Reading a nanobody's footprint on a PDZ domain, one design at a time

The surface that this binder covers is a ridge of neighboring strands and loops, where greasy side chains lie among charged ones. It belongs to a PDZ domain-containing protein from Acidipila sp. EB88. PDZ domains are best known for gripping the tail ends of partner proteins. The binder is a nanobody, a single antibody domain that reaches its target mostly through loops; here the second and third loops, CDR2 and CDR3, do the work. Both chains are numbered sequentially from their first residue.

Target sequence: MAEFFGVHTRGGLLVTVVNAGSPAANAGLAAGDVIVRASNRPVNSRSALAHAIRIGKGDAIPLAVLRDHREFILTLLPEKRKKF
Starting binder sequence: QVQLQESGGGLVQAGDSLRLSCAASGRTSSIGIMGWFRQAPGKEREFVAASYVNINYADSVKGRFTISRNNAKNTVYLQMNSLKPEDTAVYYCVAADPLAPVLVGDPRSYAYWGQGTQVTVSS

Predicted structure:
């Protein structure tokens, strides 16, 4: 979750900063994007997104994102399968 | 990897209804978005509807067409009501590669296409 900075809006969670090398960056999330759903749930806050990720148990999380007034589907892969 | 097979097309009169089906086979456990594009003769492929995290429709079909999905059967349906001659086209079922970013209305985002089913609406 802490891989990007975002603010609540009435239309969703506006992404303001995406940390380089993060799962959000790897999914193709960009500043200016508005996340509106994660999996089958509406998202309008960082805590709602964190909850969706936690429920997903490390599995891929599809995001519905508004960019330039169009809908993109991006897939967030949480950092889960690190091995040594 | 994923094969898509449309069915249900045909010739109908304006005002009629028709229901299209698309069954996916192959590596179906990774299918996310499924949807429909259409192409009239001499025109570019046009987005119709898609179902995944959201349901999206082209403005020209809102209120007349309904997309629905049976995930257990890996099948998507397009119920087309109040058909118009302008709806005449080949209808293609589409799906995207797993994990690939998808611009929902852009045909270039979809890696998998069925062979198409003809819908013809006469006056």

On the target, the surface includes R37, S39, P62 and A64, then a strand running from R70 through E71, F72 and I73 to T75. In the starting binder, CDR2 places Y52 against P62 and I73, and V53 among R37, S39, P62, A64 and I73, while N54 and N56 hydrogen-bond to E71. In CDR3, V102 and V104 pair backbone to backbone with I73 and E71, L103 rests on R70 and F72, and L99 covers T75. Every structure and every verdict below is computed, not measured in a laboratory. Each design is compared with the parent, the best design so far.

The L103->F, V104->K variant is predicted to bind the target far worse, so the parent stays. In the parent, the binder's L103 lies on R70 and F72, and V104 touches E71 and I73 as well as pairing with E71 through its backbone. The new model offers no trustworthy placement for either residue. One possible reason is that lysine puts a charge where a greasy side chain meets I73, but the two substitutions cannot be separated.

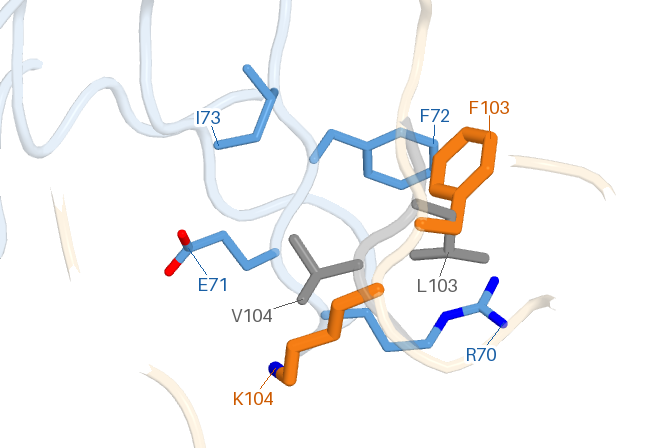
L103->F and V104->K laid onto the parent's pose, old side chains gray, new ones orange, and target residues R70, E71, F72 and I73 blue. Each close-up shows one of several predicted models, with close polar atoms joined by dashes; the description keeps to bonds found in a majority of the models.

Computed P101->L with V104->P, against the parent: strongly negative for binding, and the parent is kept. The binder's P101 has only slight contact with the target's I73 and L74, whereas V104 holds E71 by a backbone hydrogen bond. Proline lacks the backbone N-H that such pairing often uses, which may be why the interface is no longer modelled with confidence.

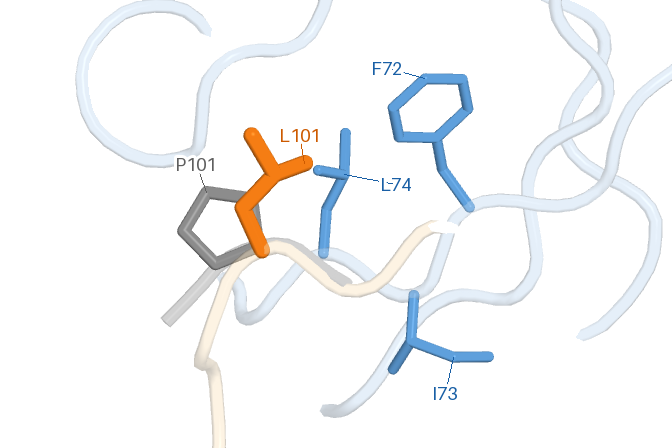
P101->L laid onto the parent's pose, near target residues F72, I73 and L74.

The binder is altered by A100->S and L103->W. Its predicted grip on the target is thereby tightened, and this design becomes the parent. W103 keeps the contacts with R70 and F72 and adds R67, while S100, like the alanine before it, only grazes I73. Elsewhere in CDR3, P98 gains a backbone hydrogen bond to T75 and P101 now rests on F72. The larger aromatic side chain probably helps by covering more of this surface, though the serine came with it.

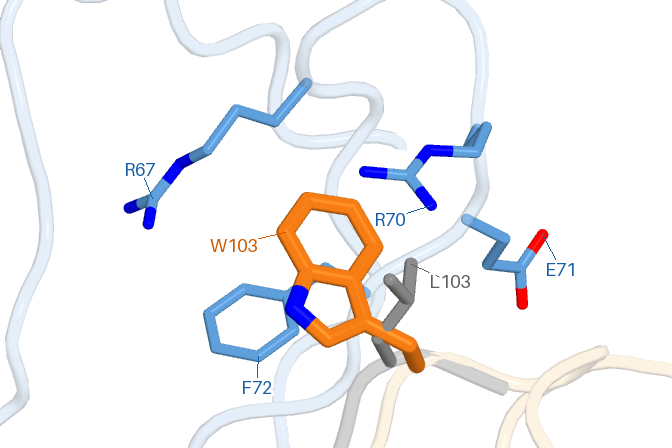
L103->W beside target residues R67, R70, E71 and F72.

The L99->Y, W103->D variant is expected to bind the target far worse; the parent is unchanged. Position 99 of the binder covers T75, and W103 spans R67, R70 and F72. Neither contact can be relied on in the new model. Aspartate could in principle attract the arginines, but it is small and gives up the broad aromatic contact with F72, a likely part of the loss.

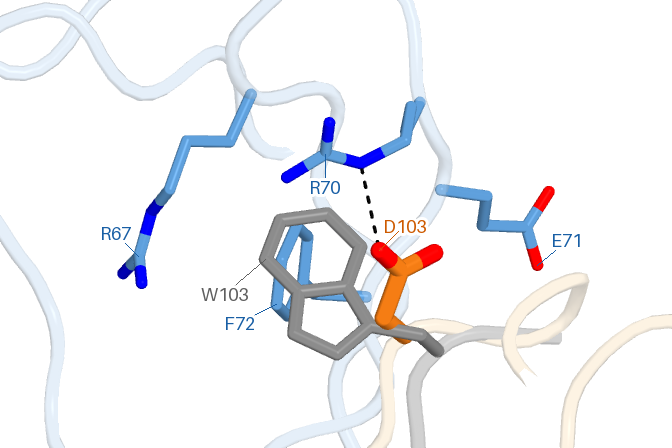
W103->D beside target residues R67, R70, E71 and F72.

Computed N54->S with N56->Y, against the parent: strongly negative for binding, so nothing is carried forward. Both asparagines of the binder hydrogen-bond to the target's E71, and N54 also touches R37. With both changed at once, the prediction no longer settles on a dependable interface. Serine can still hydrogen-bond, so the bulkier tyrosine may be the heavier burden, but this design alone cannot show it.

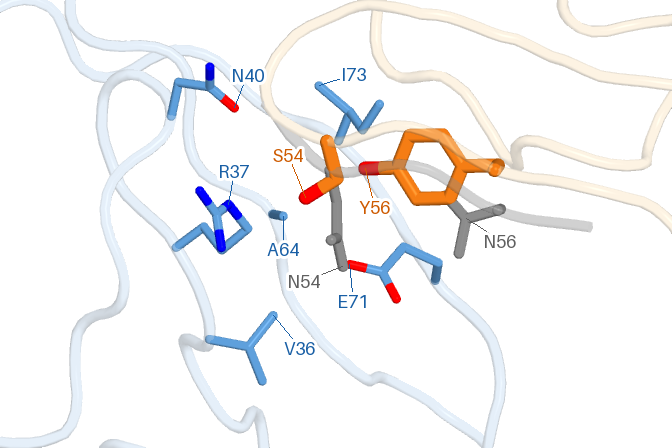
N54->S and N56->Y near target residues V36, R37, N40, A64, E71 and I73.

The binder is altered by N54->F and P101->E. Its predicted grip on the target is thereby loosened severely, and the parent remains. N54 had bonded to E71 and touched R37; P101 had rested on F72. No reliable contacts replace these. Phenylalanine's side chain cannot hydrogen-bond to E71, and glutamate brings a charge to an aromatic neighbor, so either substitution could contribute.

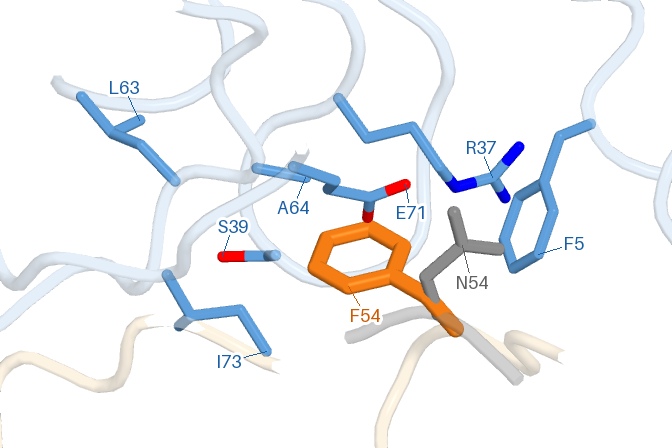
N54->F near target residues F5, R37, S39, L63, A64, E71 and I73.

The V53->Y, L99->R variant is predicted to bind the target far worse and is set aside. In the parent, the binder's V53 sits against S39, P62 and A64, with its backbone hydrogen-bonded to R37, and L99 covers T75. The model cannot place either replacement convincingly. Tyrosine is much larger than valine and may not fit among these residues, while arginine puts a charge in leucine's place.

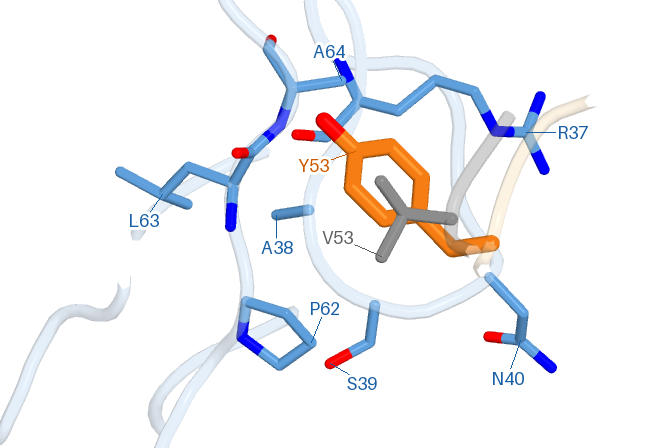
V53->Y laid onto the parent's pose, near target residues R37, A38, S39, N40, P62, L63 and A64.

Computed L99->P with W103->P, against the parent: strongly negative for binding, with the parent retained. This removes the binder's leucine from T75 and its tryptophan from R67, R70 and F72, and no confident arrangement takes their place. Proline is smaller than tryptophan and has no aromatic ring, so much of the contact surface at 103 is probably lost.

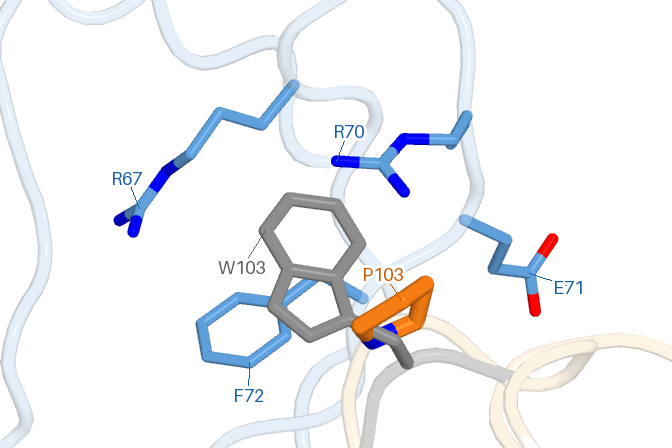
W103->P laid onto the parent's pose, near target residues R67, R70, E71 and F72.

The binder is altered by Y52->E and V53->I. Its predicted grip on the target is thereby loosened severely, and the parent stands. Y52 had lain on the target's P62 and I73, with V53 beside it on S39, P62 and A64. Isoleucine is a close relative of valine, whereas glutamate swaps an aromatic ring for a negative charge against greasy neighbors. The glutamate is therefore the likelier culprit, though the pair was tried together.

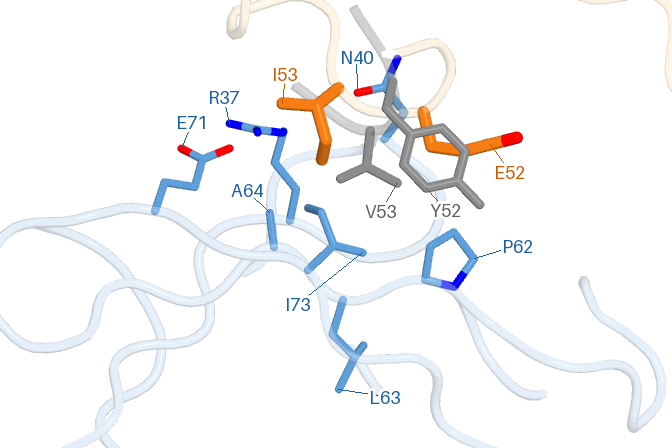
Y52->E and V53->I near target residues R37, N40, P62, L63, A64, E71 and I73.

The V53->G, N54->Q variant is expected to bind the target far worse, leaving the parent in place. Glycine removes the side chain that the binder's V53 sets against S39, P62 and A64. Glutamine keeps the amide of N54 but is longer, and the contacts with R37 and E71 are not confidently recovered. Losing the greasy side chain at 53 is a plausible cause, not an isolated one.

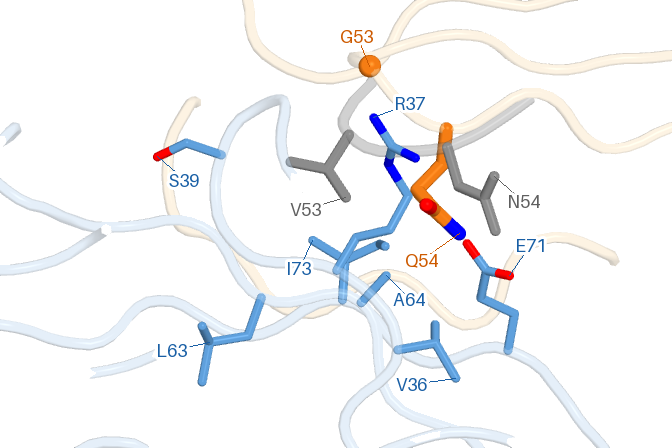
V53->G and N54->Q laid onto the parent's pose, near target residues V36, R37, S39, L63, A64, E71 and I73.

Computed N54->F with S100->G, against the parent: strongly negative for binding, so the parent continues. N54 is the binder residue bonded to E71 and touching R37, while S100 has only marginal contact with I73. The interface again becomes uncertain. The loss of a polar partner for E71 is a reasonable suspect, since position 100 contributes so little contact, but glycine's flexibility could also matter.

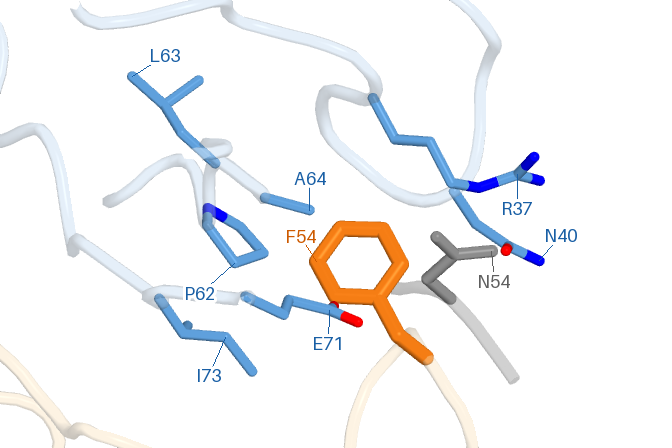
N54->F near target residues R37, N40, P62, L63, A64, E71 and I73.

The binder is altered by N54->S and P98->F. Its predicted grip on the target is thereby tightened, and this design becomes the parent. S54 retains the hydrogen bond to E71 but gives up the packing on R37, which V53 takes up as it leaves S39. F98 reaches A60 and keeps the backbone hydrogen bond to T75. The new greasy contact may account for some of the gain; the shares of the two substitutions remain unknown.

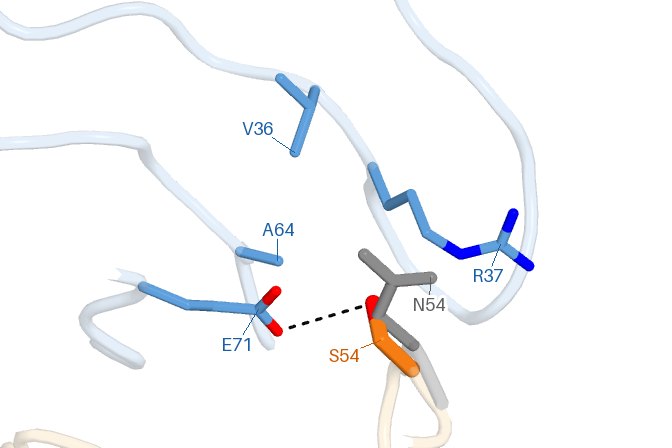
N54->S near target residues V36, R37, A64 and E71.

The W103->L, R108->D variant is predicted to bind the target worse, though not drastically, and the parent is kept. L103 still lies on R70 and F72 but no longer on R67. Position 108 of the binder has no steady contact with the target before or after. The smaller, non-aromatic side chain at 103 is the more visible reason, although an indirect effect of the new charge at 108 cannot be excluded.

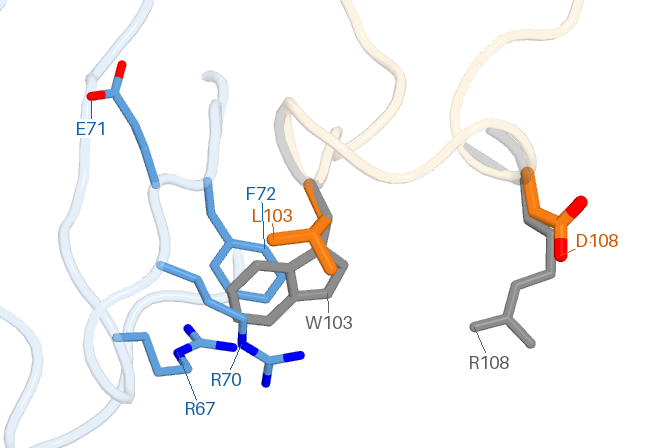
W103->L and R108->D, with target residues R67, R70, E71 and F72.

Computed S54->T with N56->R, against the parent: strongly negative for binding, so neither is adopted. The contacts look favorable: T54 keeps the hydrogen bond to E71 and touches R37, and R56 forms a salt bridge with E71. V53 shifts from R37 back to S39. Nothing in this list explains so large a loss. An attractive pair of charges does not guarantee a better interface.

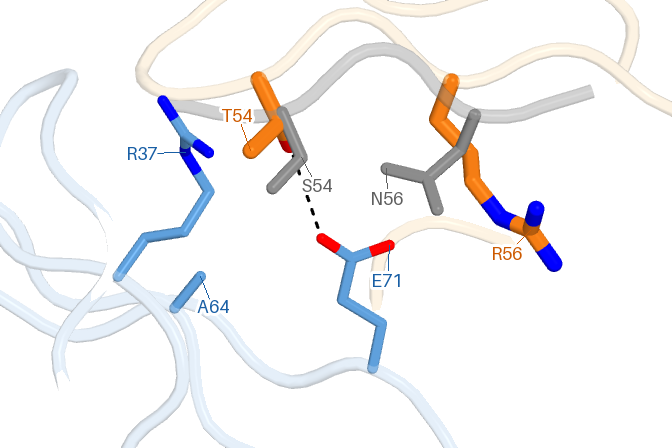
S54->T and N56->R near target residues R37, A64 and E71.

The binder is altered by V53->I and P101->S. Its predicted grip on the target is thereby kept about as it was, and with no gain the parent remains. I53 holds the backbone hydrogen bond to R37 and still lies on P62 and A64, exchanging R37 packing for S39 and L63. S101 stays against F72. Isoleucine probably passes because it is greasy like valine and only a little larger.

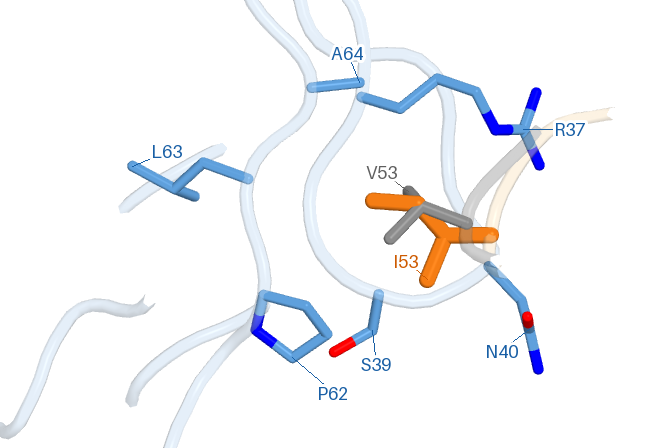
V53->I near target residues R37, S39, N40, P62, L63 and A64.

The S54->A, N56->R variant is expected to bind the target far worse, and the parent holds. A54 loses the hydrogen bond to E71 and only brushes R37 and E71. R56 packs on E71 and forms a salt bridge with it, yet this does not rescue the design. Alanine's inability to hydrogen-bond through its side chain may contribute, but arginine at 56 is again present in a heavy loss.

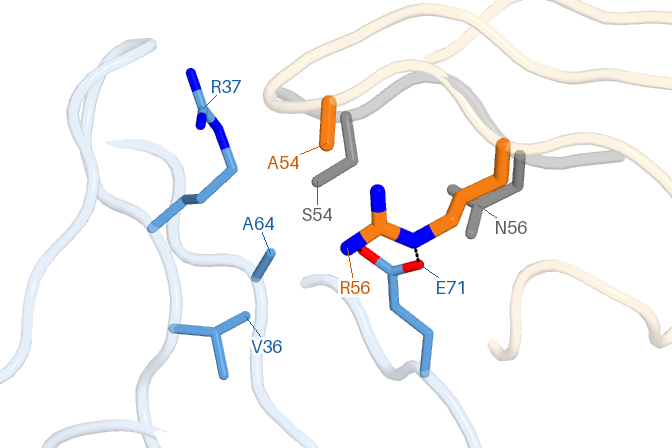
S54->A and N56->R near target residues V36, R37, A64 and E71.

Computed S54->G with W103->F, against the parent: negative for binding, to a moderate degree, so the parent is unchanged. F103 still reaches R67, R70 and F72, and V53 adds contacts with L63 and I73. G54, however, has no side chain to bond with E71 and barely meets R37. That missing bond is the clearest loss, though phenylalanine's smaller ring may also cost something.

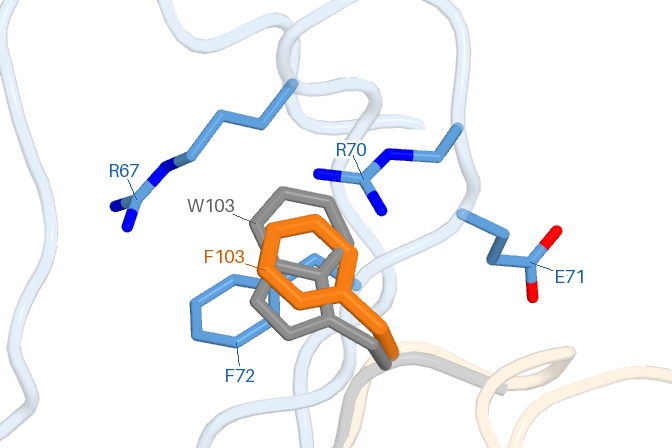
W103->F beside target residues R67, R70, E71 and F72.

The binder is altered by V53->E and L99->N. Its predicted grip on the target is thereby loosened severely, and the parent is retained. V53 had packed on R37, P62 and A64 with its backbone bonded to R37, and L99 had covered T75. The model supports neither replacement with confidence. Both substitutions put polar side chains where greasy ones sat, a likely handicap, especially for charged glutamate beside P62 and A64.

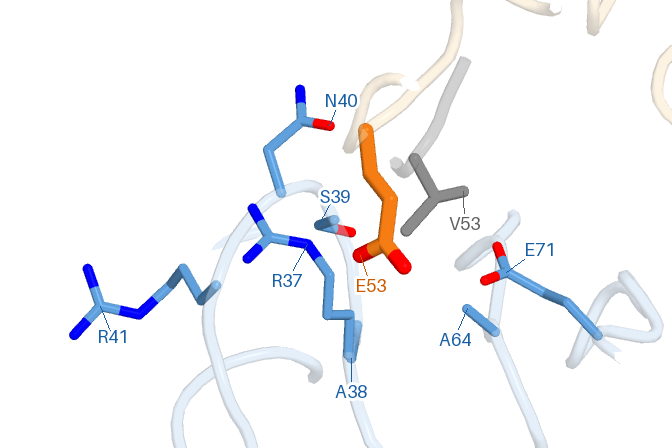
V53->E laid onto the parent's pose, near target residues R37, A38, S39, N40, R41, A64 and E71.

The overall best is the design that introduced N54->S and P98->F on top of A100->S and L103->W. It is predicted to bind far better than the starting binder, with a confidently modelled interface.

Best binder sequence: QVQLQESGGGLVQAGDSLRLSCAASGRTSSIGIMGWFRQAPGKEREFVAASYVSINYADSVKGRFTISRNNAKNTVYLQMNSLKPEDTAVYYCVAADFLSPVWVGDPRSYAYWGQGTQVTVSS

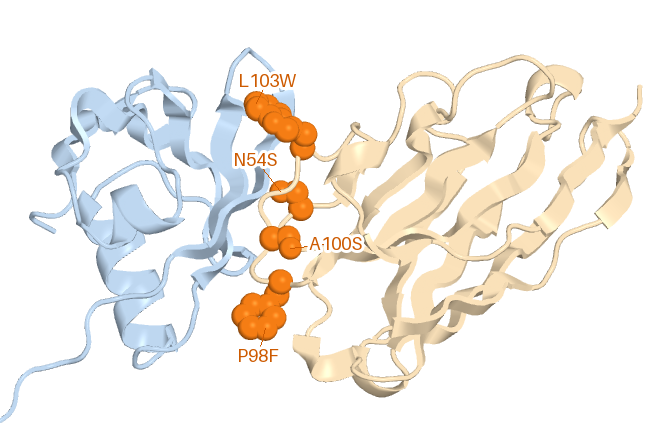
The whole complex, target pale blue and binder pale orange, with side chains that differ from the start shown as orange spheres.

What does this target want from a binder? Along R67, R70 and F72, the predictions favor a broad aromatic side chain at binder position 103. Tryptophan is the best seen; leucine and phenylalanine fall short in paired tests, and aspartate and proline appear only in severe losses. Beside P62 and A64, position 53 favors a compact greasy residue: valine, or isoleucine at no clear cost. Tyrosine, glycine and glutamate there all accompany heavy losses.

E71 wants polar partners. Serine at 54 and asparagine at 56 serve in the best design, and an added salt bridge from arginine at 56 is no substitute. Y52 on P62 and I73, L99 on T75, and V104 on E71 and I73 are best left alone, since every design that changes one of them fares far worse, always with a second substitution. Phenylalanine at 98, reaching A60, belongs to the best design, but its separate value is untested. Position 101 tolerates serine against F72, while leucine and glutamate appear only in failing pairs. Overall, the predictions favor greasy and aromatic cover over the strands, modest hydrogen-bonding groups at E71, and no new charges among the greasy contacts.